Engineer: How does an antibody grip a surface where acidic and basic side chains sit among hydrophobic ones, spread over strands, loops and a helix? That is the problem at this site on the osmotically inducible protein OsmC.

Target: MDERFEVVAQAGSFRTEAEGDAEYVLRWPHRWTSGGVEVRSAFTGGHVLNLAVAACVLNDLYREAAARGLELRGVRVRAEGGFDTATWRSTGITYGVEVDGDAPEAVVTALIATVGEVAEIPRALRQGAEVTRAGD

Starting antibody Fv: VH: EVQLVQSGAEVKKPGSSVKVSCKASGGTFIYYIYSWVRQAPGQGLEWMGGIRPIYGTTNYAQKFQGRVTITADESTSTAYMELSSLRSEDTAVYYCARGGLHSLPRSGDSWGQGTLVTVSS VL: NFMLTQPHSVSESPGKTVTISCTRSSGNIGFYNVYWYQQRPGSAPTTVIYRANYRPSGVPDRFSGSIDSSSNSASLTISGLKTEDEADYYCQSYYHFNGYMVFGGGTKLTVL

In silico complex, binder last:
């Protein structure tokens, strides 16, 4: 079974207020919610890569909702993805979204689709990015 | 108001197939997740699989992979579950359930009335 | 993969309070949704708690849910117990964001 490097970012009503022995739980200040964002992630390159996707989508959901006058009581984004063990290339990254709010499901589905198109980290990954080591 | 109405009880022979329908009313059909859950006599609830019609995606419990097919027909607002190669241990009440796709339903999941499938020689 | 473990049965007298536990074998329970279903004999299940501690409209406020991270468990609490509360209760959670459901084994509540 290939590892999928699963991560979760959650804010608002999805926050657990988990106590101090929860494995791989991080809490960060958050521009869009005064309570902050909770993150479940190990510290590996695979997890951090997927977390960048989840974080970007989560923040863009709040931004795009605000632009539409929609209030989100909470957002959870879960992401996973792995690598081919022969080539070490990404086998793809998949994410899912849950929203707590009063908008009809059709409106929420359209919001999620828009974020999927405009979110900069997913776009950068689809395009590929140059990586260089400094000083060489 | 949400209602899920399932097809009637069936008696089947081992080795045959059964297809149970679940007609949904209330809301727009494609914006929900439709799940199939069964319950053998005196036993607990067992998830079989589900479908997200708007995305055309299905997921199946590993136990039923290869034997179960879940489909949806938007024009009739109906989800279907077909179970093949029936055995006597497939005798159960089969439920469909409807949940929110991305939002949490305020009324919780809605459940159909159940369909008894009896597999006997 | 993970399991949800419930006691097989619980009993309590009318007017009292009962708590039904649901322990997740792996993964932090607080990062997954937990649902509670009531099933009376001969009937389909109905939701009494969604997302750990929210009640659907129409469910009495004597039903409540909670999470205990230290034991990695969820609980359903029914206060002011009534004879109509006698039923089977199932917890349920998701394994993956694609809606892969896992049910607990169920708890028979007897009201004596």
């Amino acid at each position: 079974m290939d590892e999928r490097f699963e991560v979760v970012a959650q804010a608002g009503s999805f926050r657990t207020e988990a106590e101090g022995d929860a494995e791989y739980v991080l809490r960060w200040p958050h521009r869009w919610t005064s309570g902050g964002v909770e993150v479940r992630s190990a510290f590996t390159g695979g997890h951090v890569l997927n977390l960048a996707v989840a974080a970007c989508v989560l923040n863009d959901l709040y931004r795009e909702a605000a632009a539409r006058g929609l209030e989100l009581r909470g957002v959870r984004v879960r992401a996973e993805g792995g690598f081919d063990t022969a080539t070490w290339r990404s086998t793809g990254i998949t994410y899912g979204v849950e929203v707590d709010g009063d908008a009809p499901e059709a409106v929420v589905t359209a919001l999620i689709a828009t974020v999927g198109e405009v979110a900069e980290i997913p776009r950068a990954l689809r395009q590929g990015a140059e990586v260089t080591r400094a000083g060489d | 108001e949400v209602q899920l109405v399932q097809s009637g009880a069936e008696v089947k022979k081992p080795g045959s197939s059964v297809k149970v329908s679940c007609k949904a009313s209330g809301g727009t059909f494609i914006y929900y997740i439709y799940s199939w859950v069964r319950q053998a006599p005196g036993q607990g609830l067992e998830w079989m699989g589900g479908i997200r019609p708007i995305y055309g995606t299905t997921n199946y419990a590993q136990k039923f992979q290869g034997r179960v097919t879940i489909t949806a027909d938007e024009s009739t607002s109906t989800a279907y579950m077909e179970l093949s190669s029936l055995r006597s241990e497939d005798t159960a009440v089969y439920y469909c359930a409807r949940g929110g796709l991305h939002s949490l339903p305020r009324s919780g999941d809605s459940w159909g009335q159940g369909t008894l499938v009896t597999v006997s020689s | 993969n993970f399991m949800l473990t419930q006691p097989h049965s619980v009993s309590e007298s009318p007017g009292k309070t009962v708590t039904i536990s649901c322990t997740r074998s792996s993964g932090n329970i607080g990062f997954y949704n937990v649902y509670w279903y009531q099933q009376r004999p001969g009937s389909a299940p109905t939701t009494v708690i969604y997302r750990a501690n929210y009640r659907p409209s129409g469910v009495p406020d004597r039903f409540s849910g909670s999470i205990d991270s230290s034991s990695n468990s969820a609980s359903l609490t029914i206060s002011g117990l009534k004879t109509e509360d006698e039923a089977d209760y199932y917890c349920q959670s998701y394994y993956h964001f694609n809606g892969y459901m896992v049910f607990g084994g169920g708890t028979k509540l007897t009201v004596l």

Analyst: Every structure and binding outcome in this ranked series is computed, not measured. Numbering runs sequentially along each chain, and each design is compared with the incumbent, the best so far.

Engineer: Rate isoleucine in place of heavy-chain Leu101, with asparagine in place of light-chain Ala52: helps, hurts, or neutral?

Analyst: Hurts badly, by prediction. Leu101, in CDR-H3, rests against target Glu105, while Ala52, in CDR-L2, has no lasting contact. The design has no reliable modelled placement, so the cause stays open.

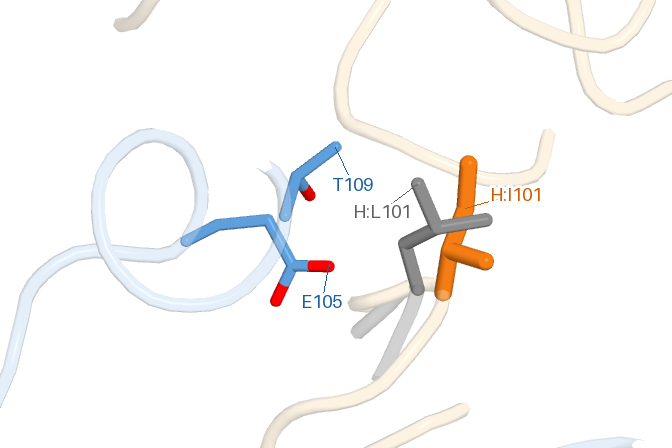
Isoleucine (orange) in place of heavy-chain Leu101 (gray), with target Glu105 and Thr109 (blue). Here and below, any dashes link polar atoms that lie close in one sampled model; the description keeps to bonds found in a majority of the models.

Engineer: Give a verdict on tyrosine in place of both heavy-chain Leu101 and light-chain Phe97, with leucine in place of light-chain Arg51: tighter, looser, or the same?

Analyst: Predicted far looser, with no trustworthy pose. Arg51, in CDR-L2, forms a salt bridge with target Asp100 and a hydrogen bond with Ser13. Leucine can make neither, though the tyrosines may share the blame.

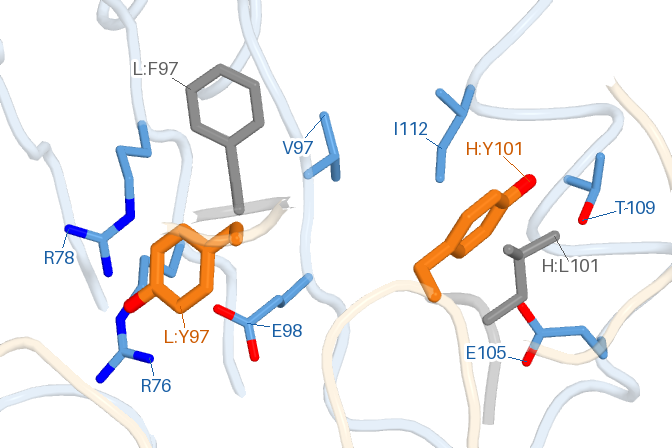
Tyrosines in place of light-chain Phe97 and heavy-chain Leu101, overlaid on the incumbent's pose, with target Arg78, Glu105 and Thr109.

Engineer: Rate glutamine in place of light-chain Phe31, with isoleucine in place of light-chain Phe97: positive, negative, or null for affinity?

Analyst: Strongly negative, the prediction suggests, and no dependable complex emerges. Phe31, in CDR-L1, lies against target Val8, Val25 and Val39, among others. Phe97, in CDR-L3, covers target strand residues including Arg78, Glu80 and Thr94. Both patches of packing may suffer.

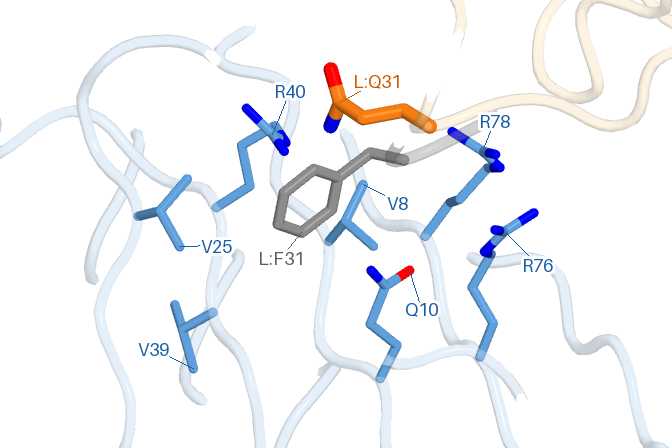
Glutamine in place of light-chain Phe31, with target Val8, Val25, Val39 and Arg78.

Engineer: With arginine in place of heavy-chain Ser103 and asparagine in place of light-chain Phe97, is binding tighter or looser than the incumbent's?

Analyst: Looser, as modelled. In CDR-H3, arginine trades serine's side-chain hydrogen bond to target Glu105 for one to the Ala103 backbone. Asparagine only grazes the surface that phenylalanine covers. The antibody shifts, and light-chain Arg51 loses its bonds to target Ser13 and Asp100, which may outweigh the new contacts.

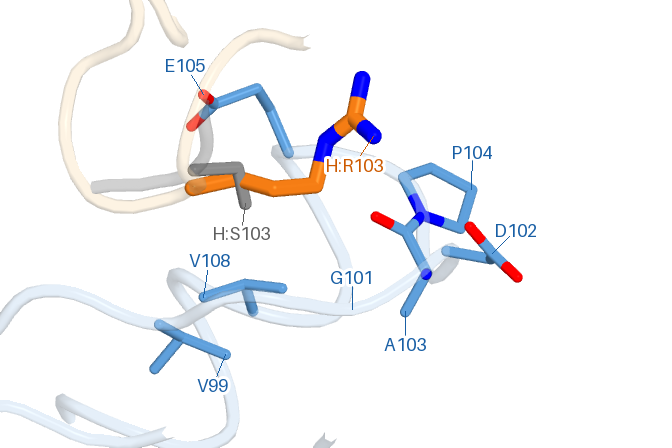
Arginine in place of heavy-chain Ser103, with target Ala103, Glu105 and Val108.

Engineer: Is binding enhanced by isoleucine in place of light-chain Arg51 and proline in place of light-chain Phe97?

Analyst: No, predicted binding is greatly diminished, and the placement is uncertain. Isoleucine cannot pair with target Asp100, and proline removes an aromatic ring while constraining the backbone. Either could matter.

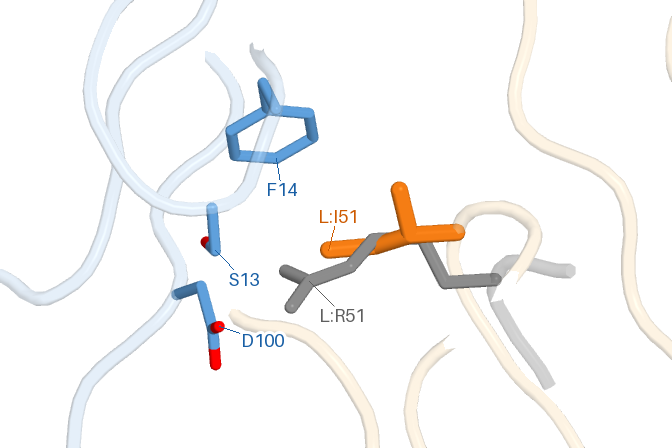
Isoleucine in place of light-chain Arg51, with target Ser13, Phe14 and Asp100.

Engineer: Does valine in place of light-chain Phe31, with threonine in place of light-chain Phe97, cost us anything?

Analyst: Yes, much of the expected binding, along with any reliable pose. These short, branched side chains probably cannot reach across the target strands as the rings do.

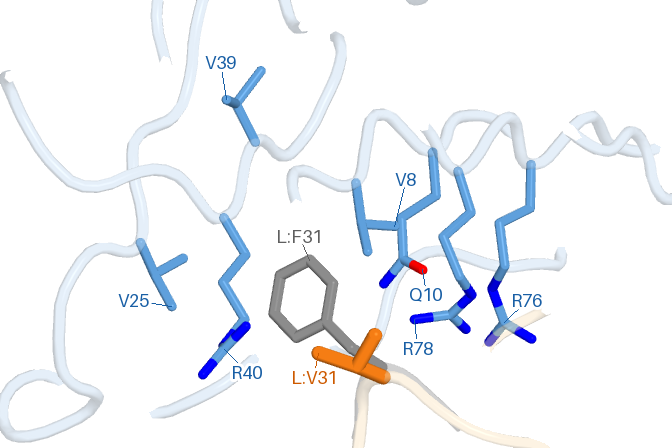
Valine in place of light-chain Phe31, overlaid on the incumbent's pose, with target Val8, Val25 and Val39.

Engineer: Do glutamate in place of light-chain Asn28 and arginine in place of light-chain Tyr32 help, hurt, or neither?

Analyst: They hurt severely in the prediction. In the incumbent's CDR-L1, Asn28 brushes target Arg40 and Tyr32 leans on target Arg78. Another arginine there might be repelled, but without a credible pose that is conjecture.

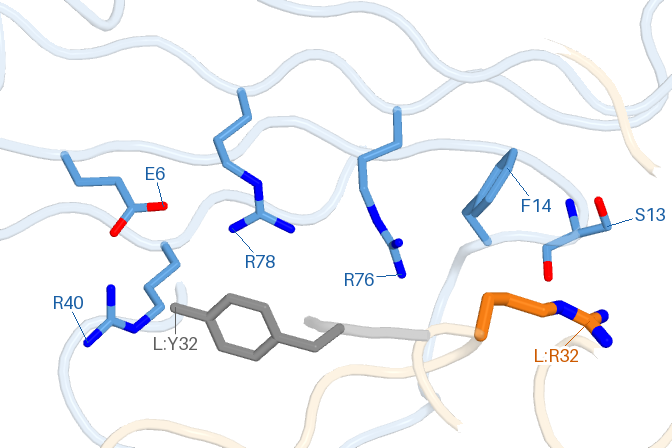
Arginine in place of light-chain Tyr32, overlaid on the incumbent's pose, with target Glu6, Arg76 and Arg78.

Engineer: Your verdict on lysine in place of both heavy-chain Leu101 and light-chain Arg51?

Analyst: Computed to be far looser, with no settled placement. The original residues contact target Glu105 and Asp100 respectively, so positive charges look reasonable. The contacts do not explain this result.

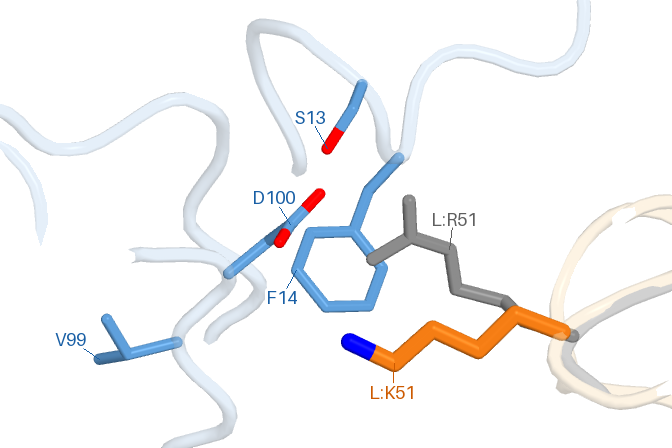
Lysine in place of light-chain Arg51, overlaid on the incumbent's pose, with target Ser13, Phe14 and Asp100.

Engineer: Is isoleucine in place of heavy-chain Leu104, with leucine in place of light-chain Phe97, positive, negative, or null?

Analyst: Positive for predicted affinity, and this becomes the incumbent. Ile104, in CDR-H3, keeps the contact with target Phe14 and adds a backbone-to-backbone hydrogen bond with Val99. Leu97 retains most of the ring's packing, and its backbone bonds to target Glu80. Both loops may sit better, though neither mutation is tested alone.

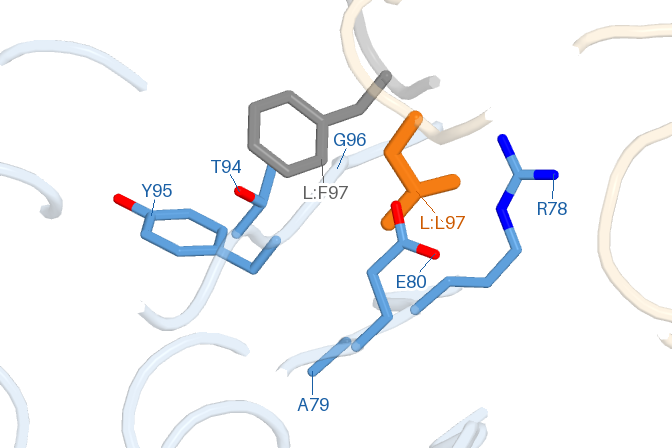
Leucine in place of light-chain Phe97, the old binder overlaid on the new pose, with target Arg78, Glu80 and Thr94.

Engineer: Is the design with leucine in place of light-chain Gly27 and aspartate in place of light-chain His96 tighter or looser?

Analyst: Tighter by prediction, so both carry forward. Gly27, in CDR-L1, has no stable contact, whereas leucine reaches target Arg4. Light-chain Tyr32 and Tyr95 also gain hydrogen bonds to that arginine. Aspartate, like the histidine, only skims target Arg4 and Glu80. The gain plausibly comes from engaging Arg4 more fully.

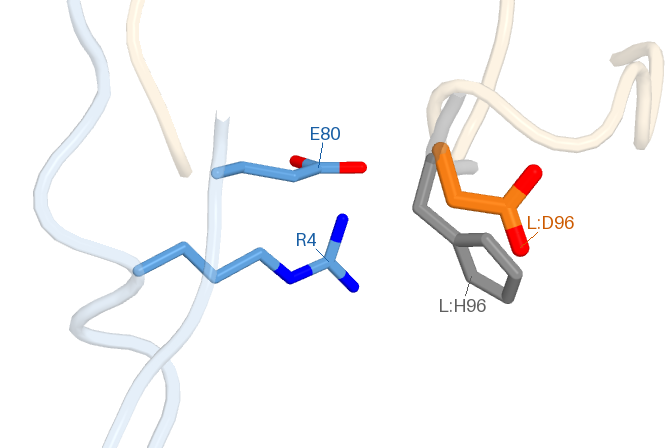
Aspartate in place of light-chain His96, with target Arg4 and Glu80.

Engineer: Does glycine in place of heavy-chain Tyr55, with valine in place of light-chain Leu97, enhance binding?

Analyst: No, modelled binding drops sharply, leaving no convincing pose. Glycine removes the CDR-H2 ring that meets target Thr109, and valine may be too short for leucine's patch on the strands.

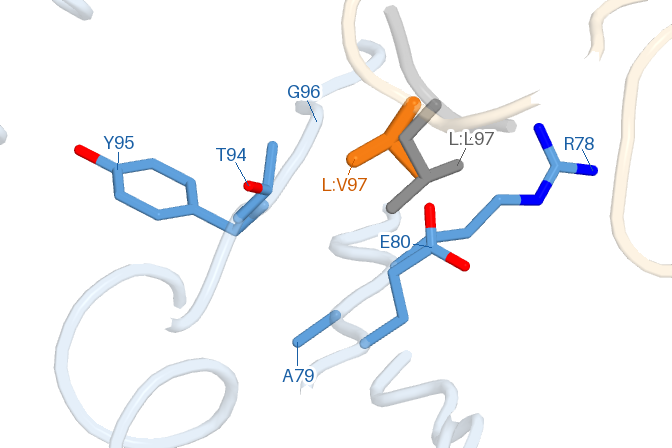
Valine in place of light-chain Leu97, with target Arg78, Glu80 and Tyr95.

Engineer: Is there a cost to glutamine in place of light-chain Phe31 and histidine in place of light-chain Tyr32?

Analyst: Yes, a large predicted loss, with the placement unresolved. In this incumbent, Phe31 lies against target Glu6, Val8, Arg78 and Glu80, and Tyr32 hydrogen-bonds to target Arg4, Glu6 and Glu80. Glutamine probably packs less well, and histidine may fall short of those partners.

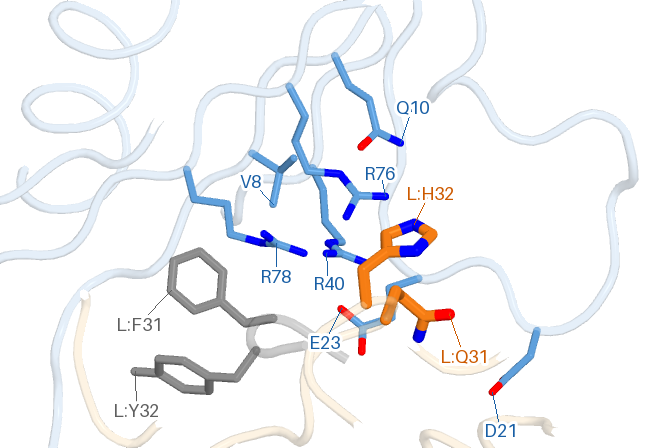
Glutamine and histidine in place of light-chain Phe31 and Tyr32, overlaid on the incumbent's pose, with target Val8, Arg40 and Arg78.

Engineer: Rate these heavy-chain mutations: isoleucine in place of Arg52, tyrosine in place of His102, and asparagine in place of Pro105.

Analyst: Together they help predicted binding, giving a new incumbent. Tyr102, in CDR-H3, gives up histidine's hydrogen bond to the target Val97 backbone but keeps the backbone pairing with Val99. Its packing extends from target Ile112 to Val97 and Thr109, so a larger ring may suit this mostly nonpolar spot. Positions 52 and 105 make no persistent contact before or after, but could act indirectly.

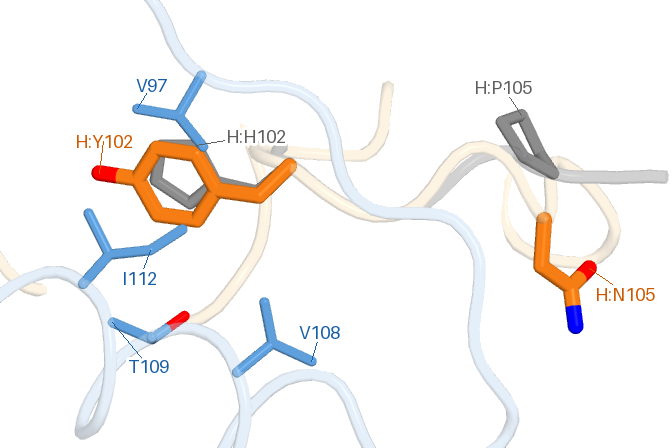
Tyrosine and asparagine in place of heavy-chain His102 and Pro105, with target Val97, Thr109 and Ile112.

Engineer: Give a verdict on alanine in place of heavy-chain Tyr31, with lysine in place of light-chain Tyr32.

Analyst: Far looser, as computed, so the incumbent stays. Alanine, in CDR-H1, still touches target Glu105 and Ala106 but loses Thr109. Lysine forms salt bridges with target Glu6 and Glu80, yet tyrosine's hydrogen bond to Arg4 disappears, as does the contact of light-chain Leu27 there. The new charge pairs apparently cannot compensate.

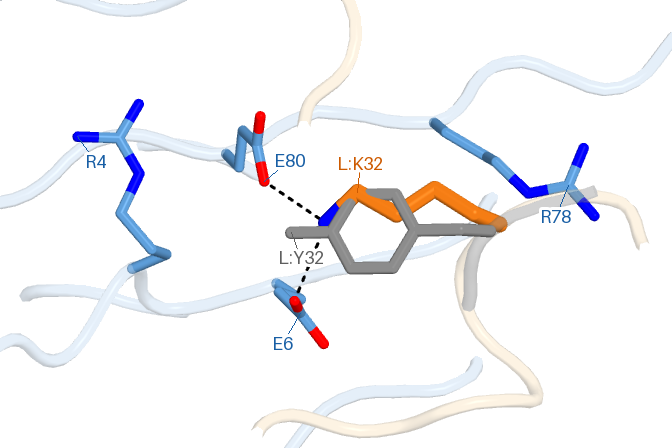
Lysine in place of light-chain Tyr32, with target Arg4, Glu6, Arg78 and Glu80.

Engineer: Which design ranks best overall?

Analyst: The one carrying heavy-chain Ile52, Tyr102, Ile104 and Asn105 with light-chain Leu27, Asp96 and Leu97. It is predicted to bind far better than the start, with a confidently modelled interface.

Its sequence: VH: EVQLVQSGAEVKKPGSSVKVSCKASGGTFIYYIYSWVRQAPGQGLEWMGGIIPIYGTTNYAQKFQGRVTITADESTSTAYMELSSLRSEDTAVYYCARGGLYSINRSGDSWGQGTLVTVSS VL: NFMLTQPHSVSESPGKTVTISCTRSSLNIGFYNVYWYQQRPGSAPTTVIYRANYRPSGVPDRFSGSIDSSSNSASLTISGLKTEDEADYYCQSYYDLNGYMVFGGGTKLTVL

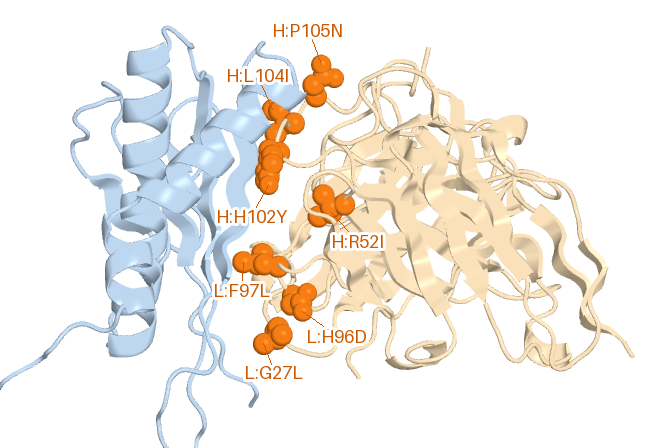
The final complex, with the target pale blue, the binder pale orange, and side chains that differ from the start as orange spheres.

Engineer: What does this target want from a binder?

Analyst: In the heavy chain, the predictions favor aromatic rings at 31 and 102 against the target helix around Thr109, and a hydrophobic side chain at 104 against target Phe14. The backbone at 102 and 104 pairs with target Val99, and that of Ser103 bonds to target Glu105.

In the light chain, they favor Phe31 and Leu97 spread over the target strands, with Leu27, Tyr32 and Tyr95 gathered around target Arg4. Light-chain Asn33 and Arg51 supply a hydrogen bond and a salt bridge to target Glu98.

They disfavor designs that shrink the aromatics at light-chain 31 or heavy-chain 31 and 55, put a positive charge at light-chain 32, or replace light-chain Arg51 or heavy-chain Leu101. At light-chain 97, leucine is the only replacement found in an improved design. Since the mutations all come in combinations, each single-position preference remains an inference.